# A helical minibinder against a bacterial DUF3575 protein

The starting design was a minibinder of 77 residues in three helices, lying across the largely hydrophobic strands of a bacterial DUF3575 domain-containing protein. All structures here were computed, and every verdict on binding is a prediction drawn from a modelled interface, not a measurement.

Target: MKCLWVILFVIPLFAQDINKHNISLGMFDDKTGISFIGYSYNIRQTEMDEFFIGAGTMIMGFTGSAGWKHYYKKSKLSFYSVLLGQGFMHFGGSGFMPTVALGAEYNLTKSTQVKFGFFGGIHLGGTSGESGDDIGGFPFIGLSRKF

Starting binder: MEEIFRAFRRIKRRILRRFRHDPRLHRALRLLLDGIEIGMHLQYDYFMAPDRPPGHARRVRARFYRRFRRIVRRFLA

Folding the sequences together gives this model.
Amino acid sequence: MKCLWVILFVIPLFAQDINKHNISLGMFDDKTGISFIGYSYNIRQTEMDEFFIGAGTMIMGFTGSAGWKHYYKKSKLSFYSVLLGQGFMHFGGSGFMPTVALGAEYNLTKSTQVKFGFFGGIHLGGTSGESGDDIGGFPFIGLSRKF
Amino acid sequence: MEEIFRAFRRIKRRILRRFRHDPRLHRALRLLLDGIEIGMHLQYDYFMAPDRPPGHARRVRARFYRRFRRIVRRFLA
């Protein structure tokens, strides 16, 4: 029970850090991958790490994702990396793409960020895009809001 | 498929017209919306194309980067 009391006193001090839900809009996203509108949930977060699951939209399909976001510096302009596994399903088929991202996050407000960076990965399996030697990357640029 | 792209371009034009009197915001929104549009083309060409001749992935990626470089140059200009 003593650990519960410590948690109760600490929770108010981290109120803005307990926002675990995130909505994003942009040209792809660090947490939801090849998507334009995404939602993610931090199933665990610490000061510098977020472990999350996410879902996003494609033009005629959707993505599902899980991963780990690690901040190297948290300030008005933060730098981070993400290790992501994304699966996607669309009219042309389905697939899976493990990815690594490096990015920056500018805090417009406590809850709203501009994110930009670059991710690269390997397109594995499925009924589409089987040229496995294409390890090229994709930039991402977007907005996100925590709540 | 072309109807989805036309609908998005219509939405993009409406948004950009709404904020045309704020140059900084208009520039940022153009980058974001143009980025989404070329991202939609990448998704269609890379993942949803019915025909995949040799070198298709490289050509689609090259086209995407060419478009992306253009929109970034416009934003920085």

Helix 2 ran through the middle of the site, from the target's L25 and L143 across F36 to F88 and H90. Helix 3 covered the target's M27 and P139, while the binder's N-terminus reached the target's I59 and M60.

## Helix 2 across the strands

The first round changed I to L at position 36 and Y to F at position 46. The isoleucine had rested on the target's L25, G26 and F36, and the tyrosine had hydrogen-bonded to the target's D134. The modelled interface deteriorated sharply, leaving no trustworthy placement of the binder. Either the altered branching or the missing hydroxyl could have been responsible.

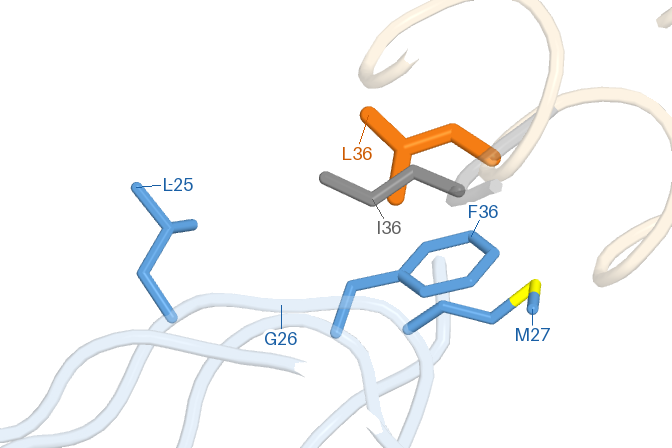
I to L at position 36 near target L25, G26 and F36, with the old side chain gray, the new one orange and the target blue. The close-ups each come from a single predicted structure, whose polar contacts are dashed; the text counts only contacts that most of the models share.

Round two changed G to L at position 35 and Q to L at position 43. The glycine had only grazed target M27. The glutamine had hydrogen-bonded to the backbone of target I34 and I59 and leaned on F36 and M58. The pair was predicted to strengthen binding and became the parent sequence, the base for further mutations. Binder L35 now met target M27 and I141, and binder L43 sat among target F28, I34, F36 and M58. Added hydrophobic contact probably outweighed the lost hydrogen bonds, though neither mutation was tested alone.

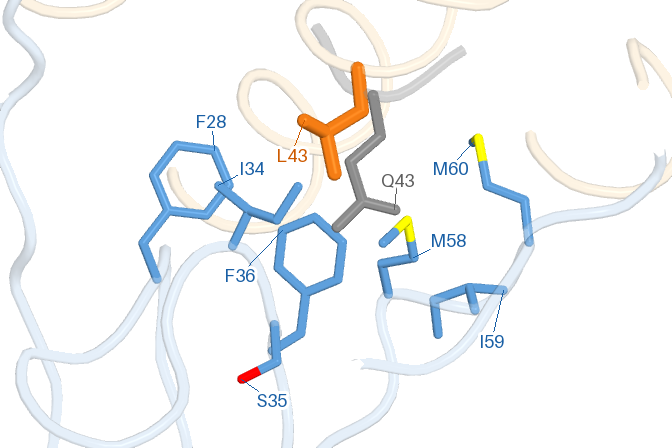
Q to L at position 43, among target F28, I34, F36 and M58.

Next came I to R at position 36, which had touched target G26 and F36, and M to I at position 48, which had touched target F91. This variant scored far below the parent, with no reliable complex. A charge against that nonpolar surface was a plausible cause, although the loop mutation may have contributed.

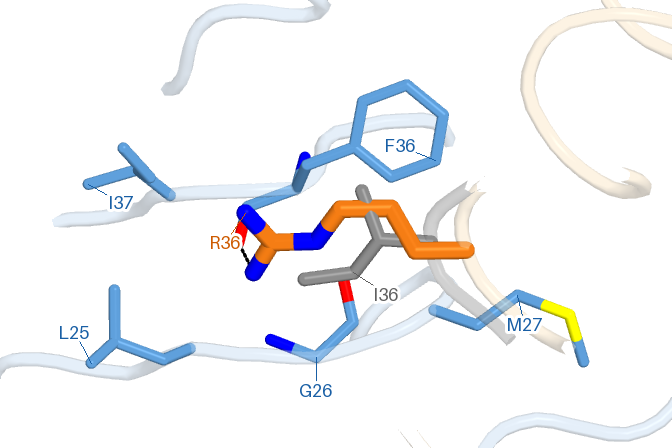
I to R at position 36, beside target G26 and F36.

Round four changed L to E at position 43, in its hydrophobic cluster, and Y to V at position 65. The tyrosine had covered target F138 and P139 and hydrogen-bonded to the G137 backbone. Predicted binding weakened greatly, and the binder's position became uncertain. Burying a carboxylate is costly, and valine offers neither a ring nor a side-chain hydrogen bond, so both were suspect.

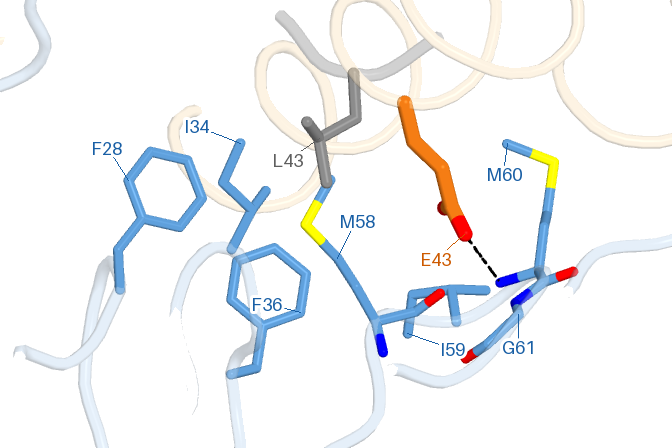
L to E at position 43, near target F28, I34, F36 and M58.

## Helices 2 and 3 around the target's aromatic residues

Round five changed L to A at position 42, which had touched target F28 and F138, and Y to W at position 65, beside target G137, F138 and P139. The modelled interface improved, and both mutations entered the parent sequence. Binder W65 kept the G137 backbone bond and the P139 contact, and reached target F118. The alanine made no lasting contact, but binder L43 gained target M60 and binder Y46 hydrogen-bonded to target H123. The larger ring may have helped, as may closer seating of helix 2.

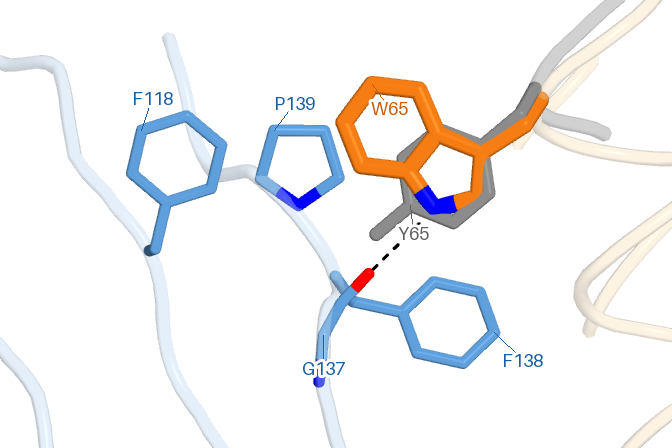
Y to W at position 65, with target F118, G137, F138 and P139.

The sixth round changed L to M at position 32, against target L25, and L to F at position 43, surrounded by target F28, I34, F36, M58 and M60. It scored far below the parent and gave no dependable arrangement. Both replacements were hydrophobic, so shape was the likelier problem, perhaps a ring too bulky for the cluster.

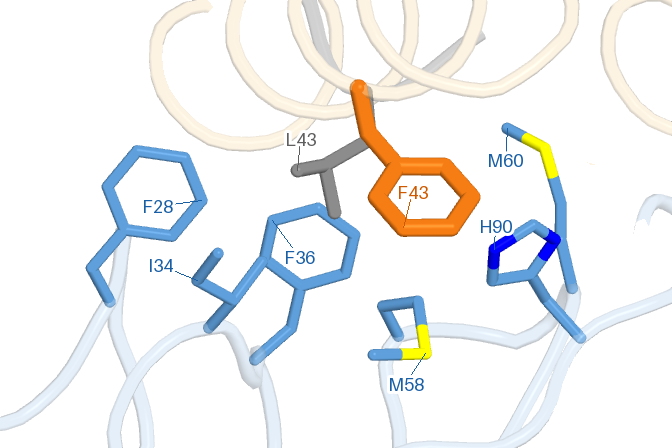
L to F at position 43, amid target F28, I34, F36, M58 and M60.

## Helix 2 and the loop near target H90

Round seven changed F to Y at position 47 and M to L at position 48. The phenylalanine had lain against target I34, F88 and H90, the methionine against target H90 and F91. Predicted binding was essentially unchanged, so the parent stayed. The tyrosine kept the ring's contacts, reached target E130 and hydrogen-bonded to target H123, while the leucine traded H90 for M60. Binder Y46 and W65 lost their bonds to target H123 and G137, possibly cancelling any gain.

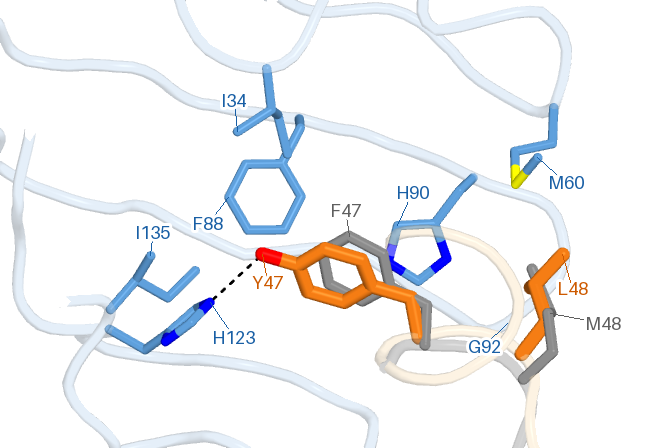
F to Y at position 47 and M to L at position 48, near target I34, M60, F88, H90 and H123.

Then came L to N at position 32, on target L25, with F to M at position 47, on target I34, F88 and H90. The modelled interface deteriorated severely, and no convincing complex emerged. A polar amide probably suited the first patch poorly, and a flexible chain may not have replaced the ring at the second.

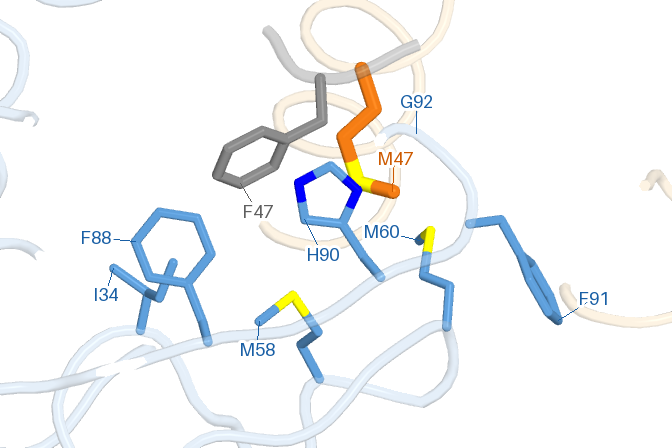
F to M at position 47, near target I34, F88 and H90.

Round nine paired L to F at position 31, which had no persistent target contact, with M to L at position 48, beside target H90 and F91. It scored level with the parent and was not kept. Binder F31 reached target I141, and binder L48 again met target M60 and F91. Both positions appeared to tolerate these hydrophobic swaps.

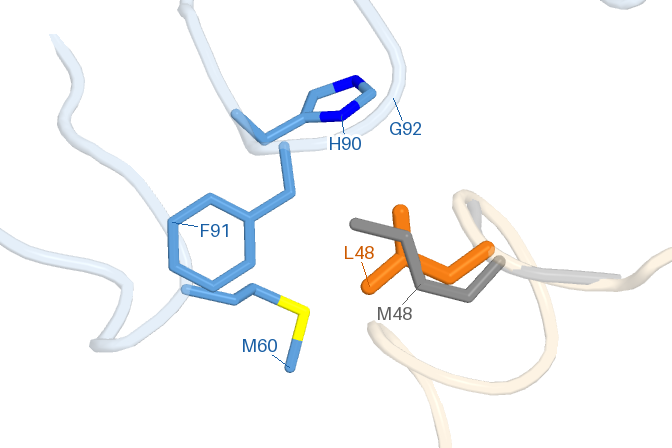
M to L at position 48, beside target M60, H90 and F91.

## The flanks of the site

Round ten changed I to Y at position 4, which had brushed target I59 and F91, and L to Y at position 32, on target L25. These mutations were predicted to weaken binding greatly. Yet binder Y4 lay against target I59 and M60, and binder Y32 kept L25 and added a bond to the target's G26 backbone. Binder M1 lost target M60 and F91, and binder L43 lost M60, so the rings may have disturbed the wider fit.

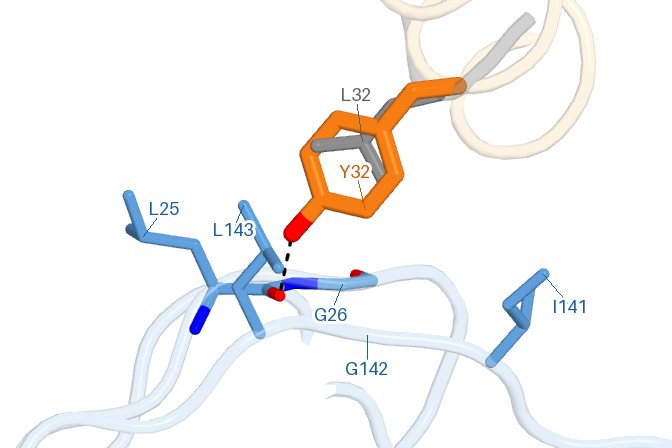
L to Y at position 32, near target L25 and G26.

The eleventh round changed R to I at position 52 and F to Q at position 68. The arginine had touched target E130 and formed a salt bridge with D133, while the phenylalanine had covered target M27 and P139. The result scored far below the parent. Binder I52 merely skimmed target S128, and binder Q68 hardly reached target P139. Losing the charge pair, the aromatic contact or both probably explained the drop.

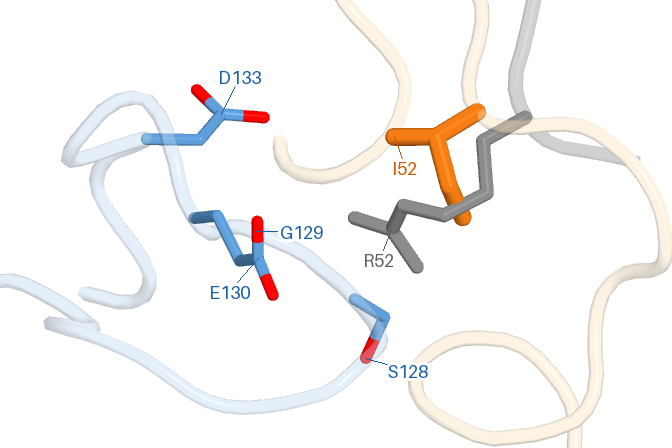
R to I at position 52, near target S128, E130 and D133.

Round twelve changed R to N at position 52, the partner of target D133, and R to T at position 61, which had lain along target G137 and F138. Again the modelled interface deteriorated sharply. Binder N52 only grazed target E130, and binder T61 retained just F138. Short, neutral side chains seemed to lack the reach and charge suited to this acidic edge.

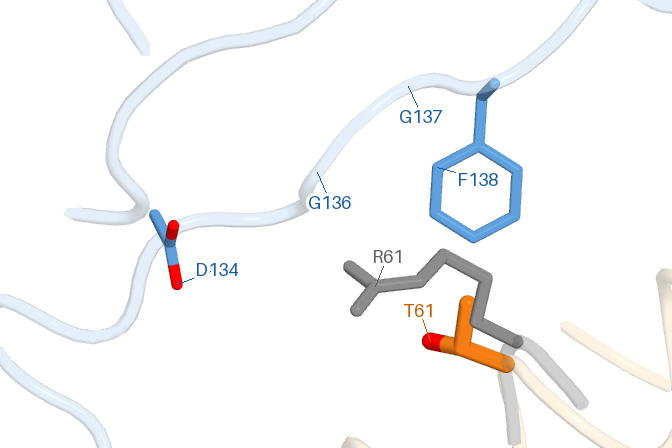
R to T at position 61, near target G137 and F138.

## The hydrophobic face of the helices

Round thirteen changed L to I at position 32, on target L25, and L to M at position 43, in the cluster around target F36. Predicted binding fell steeply. Binder I32 had no stable contact, binder M43 held only target F28 and I34, and binder L35 lost target I141. Similar size and hydrophobicity apparently did not guarantee a similar fit.

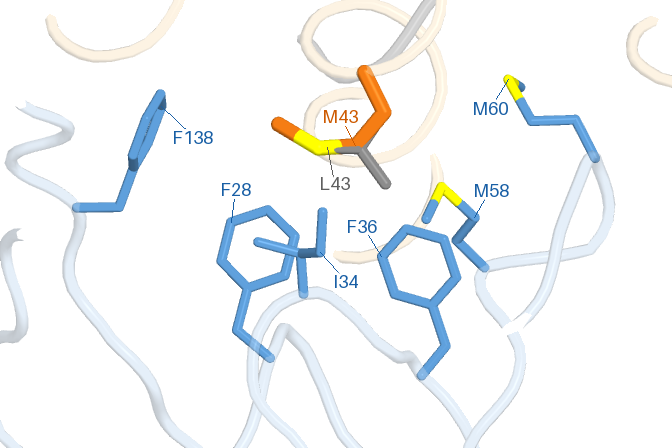
L to M at position 43, with target F28, I34, F36, M58 and M60.

Next were M to L at position 1, which had touched target M60 and F91, and L to F at position 32, on target L25. The variant scored below the parent. Binder L1 kept only F91, while binder F32 spread over target L25, G26 and G142. Losing M60 may have mattered, but the contacts gave no clear explanation.

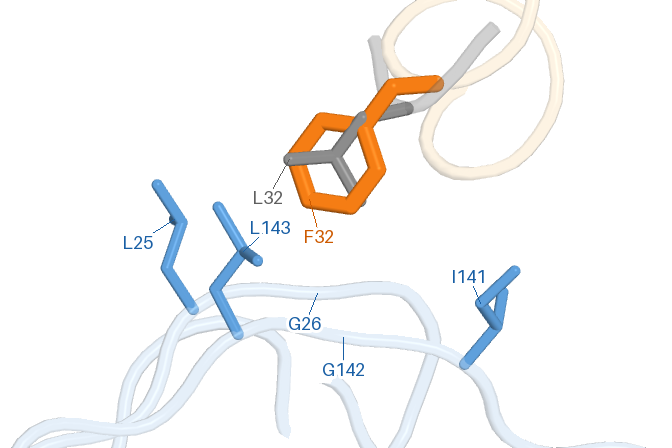
L to F at position 32, beside target L25, G26 and G142.

Round fifteen changed L to A at position 35, against target M27 and I141, and L to V at position 43, within its cluster. The modelled interface held about steady, and the parent was retained. The alanine kept M27, and the valine kept target F28, F36, M58 and M60, losing I34. Smaller nonpolar side chains seemed sufficient at both positions.

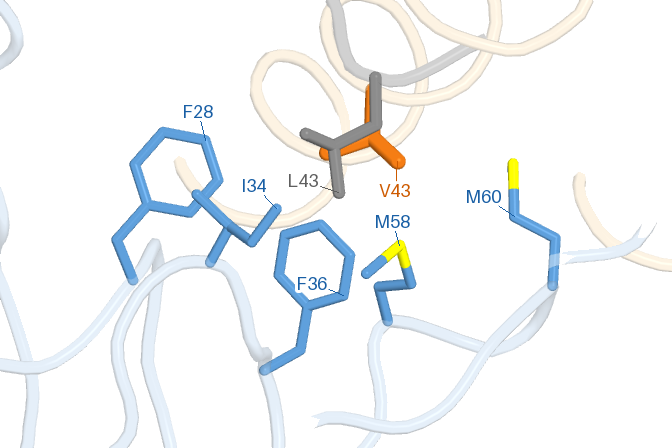
L to V at position 43, among target F28, I34, F36, M58 and M60.

Round sixteen changed F to N at position 47, on target I34, F88 and H90, and F to I at position 64, on target M27, F138 and P139. This was predicted to weaken binding drastically, with no credible binding mode remaining. Removing both rings probably cost too much nonpolar contact.

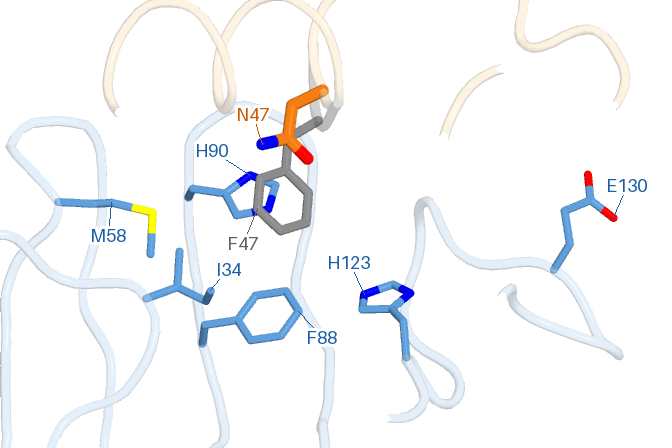
F to N at position 47, near target I34, F88 and H90.

## What this target wants

The best design was the parent from round five, carrying L35, A42, L43 and W65, and it scored far above the start.

Final binder: MEEIFRAFRRIKRRILRRFRHDPRLHRALRLLLDLIEIGMHALYDYFMAPDRPPGHARRVRARFWRRFRRIVRRFLA

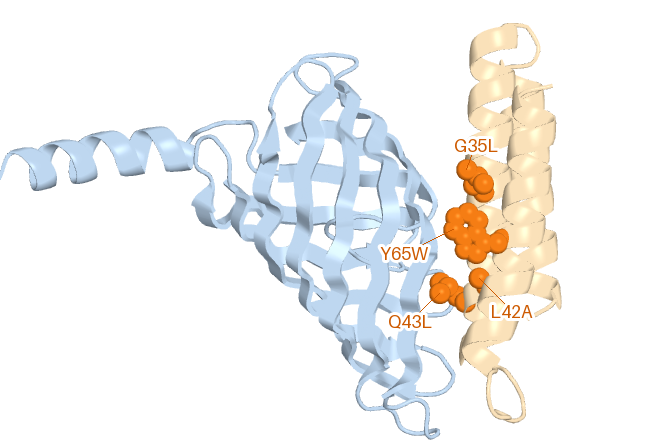
The final complex, with the target pale blue, the binder pale orange and side chains that differ from the start as orange spheres.

Because mutations came in pairs, preferences at single positions remained inferences. The predictions favored a hydrophobic stripe along binder helix 2: L32 on target L25, I36 on target G26 and F36, leucine or alanine at 35 over target M27, and leucine or valine at 43 in the central cluster. They also favored binder aromatics, with phenylalanine or tyrosine at 47 near target F88 and H90, and F64, W65 and F68 around target P139. At the polar edge, they favored keeping binder Y46, R52 and R61, with R52 paired to target D133.

The modelled results argued against charges at binder positions 36 and 43, phenylalanine or methionine at 43, and removing the aromatic rings or those arginines. Every variant that replaced binder L32 also scored lower, even those making new contacts. Positions 31 and 48 accepted the hydrophobic swaps to phenylalanine and leucine, respectively, but without predicted gain.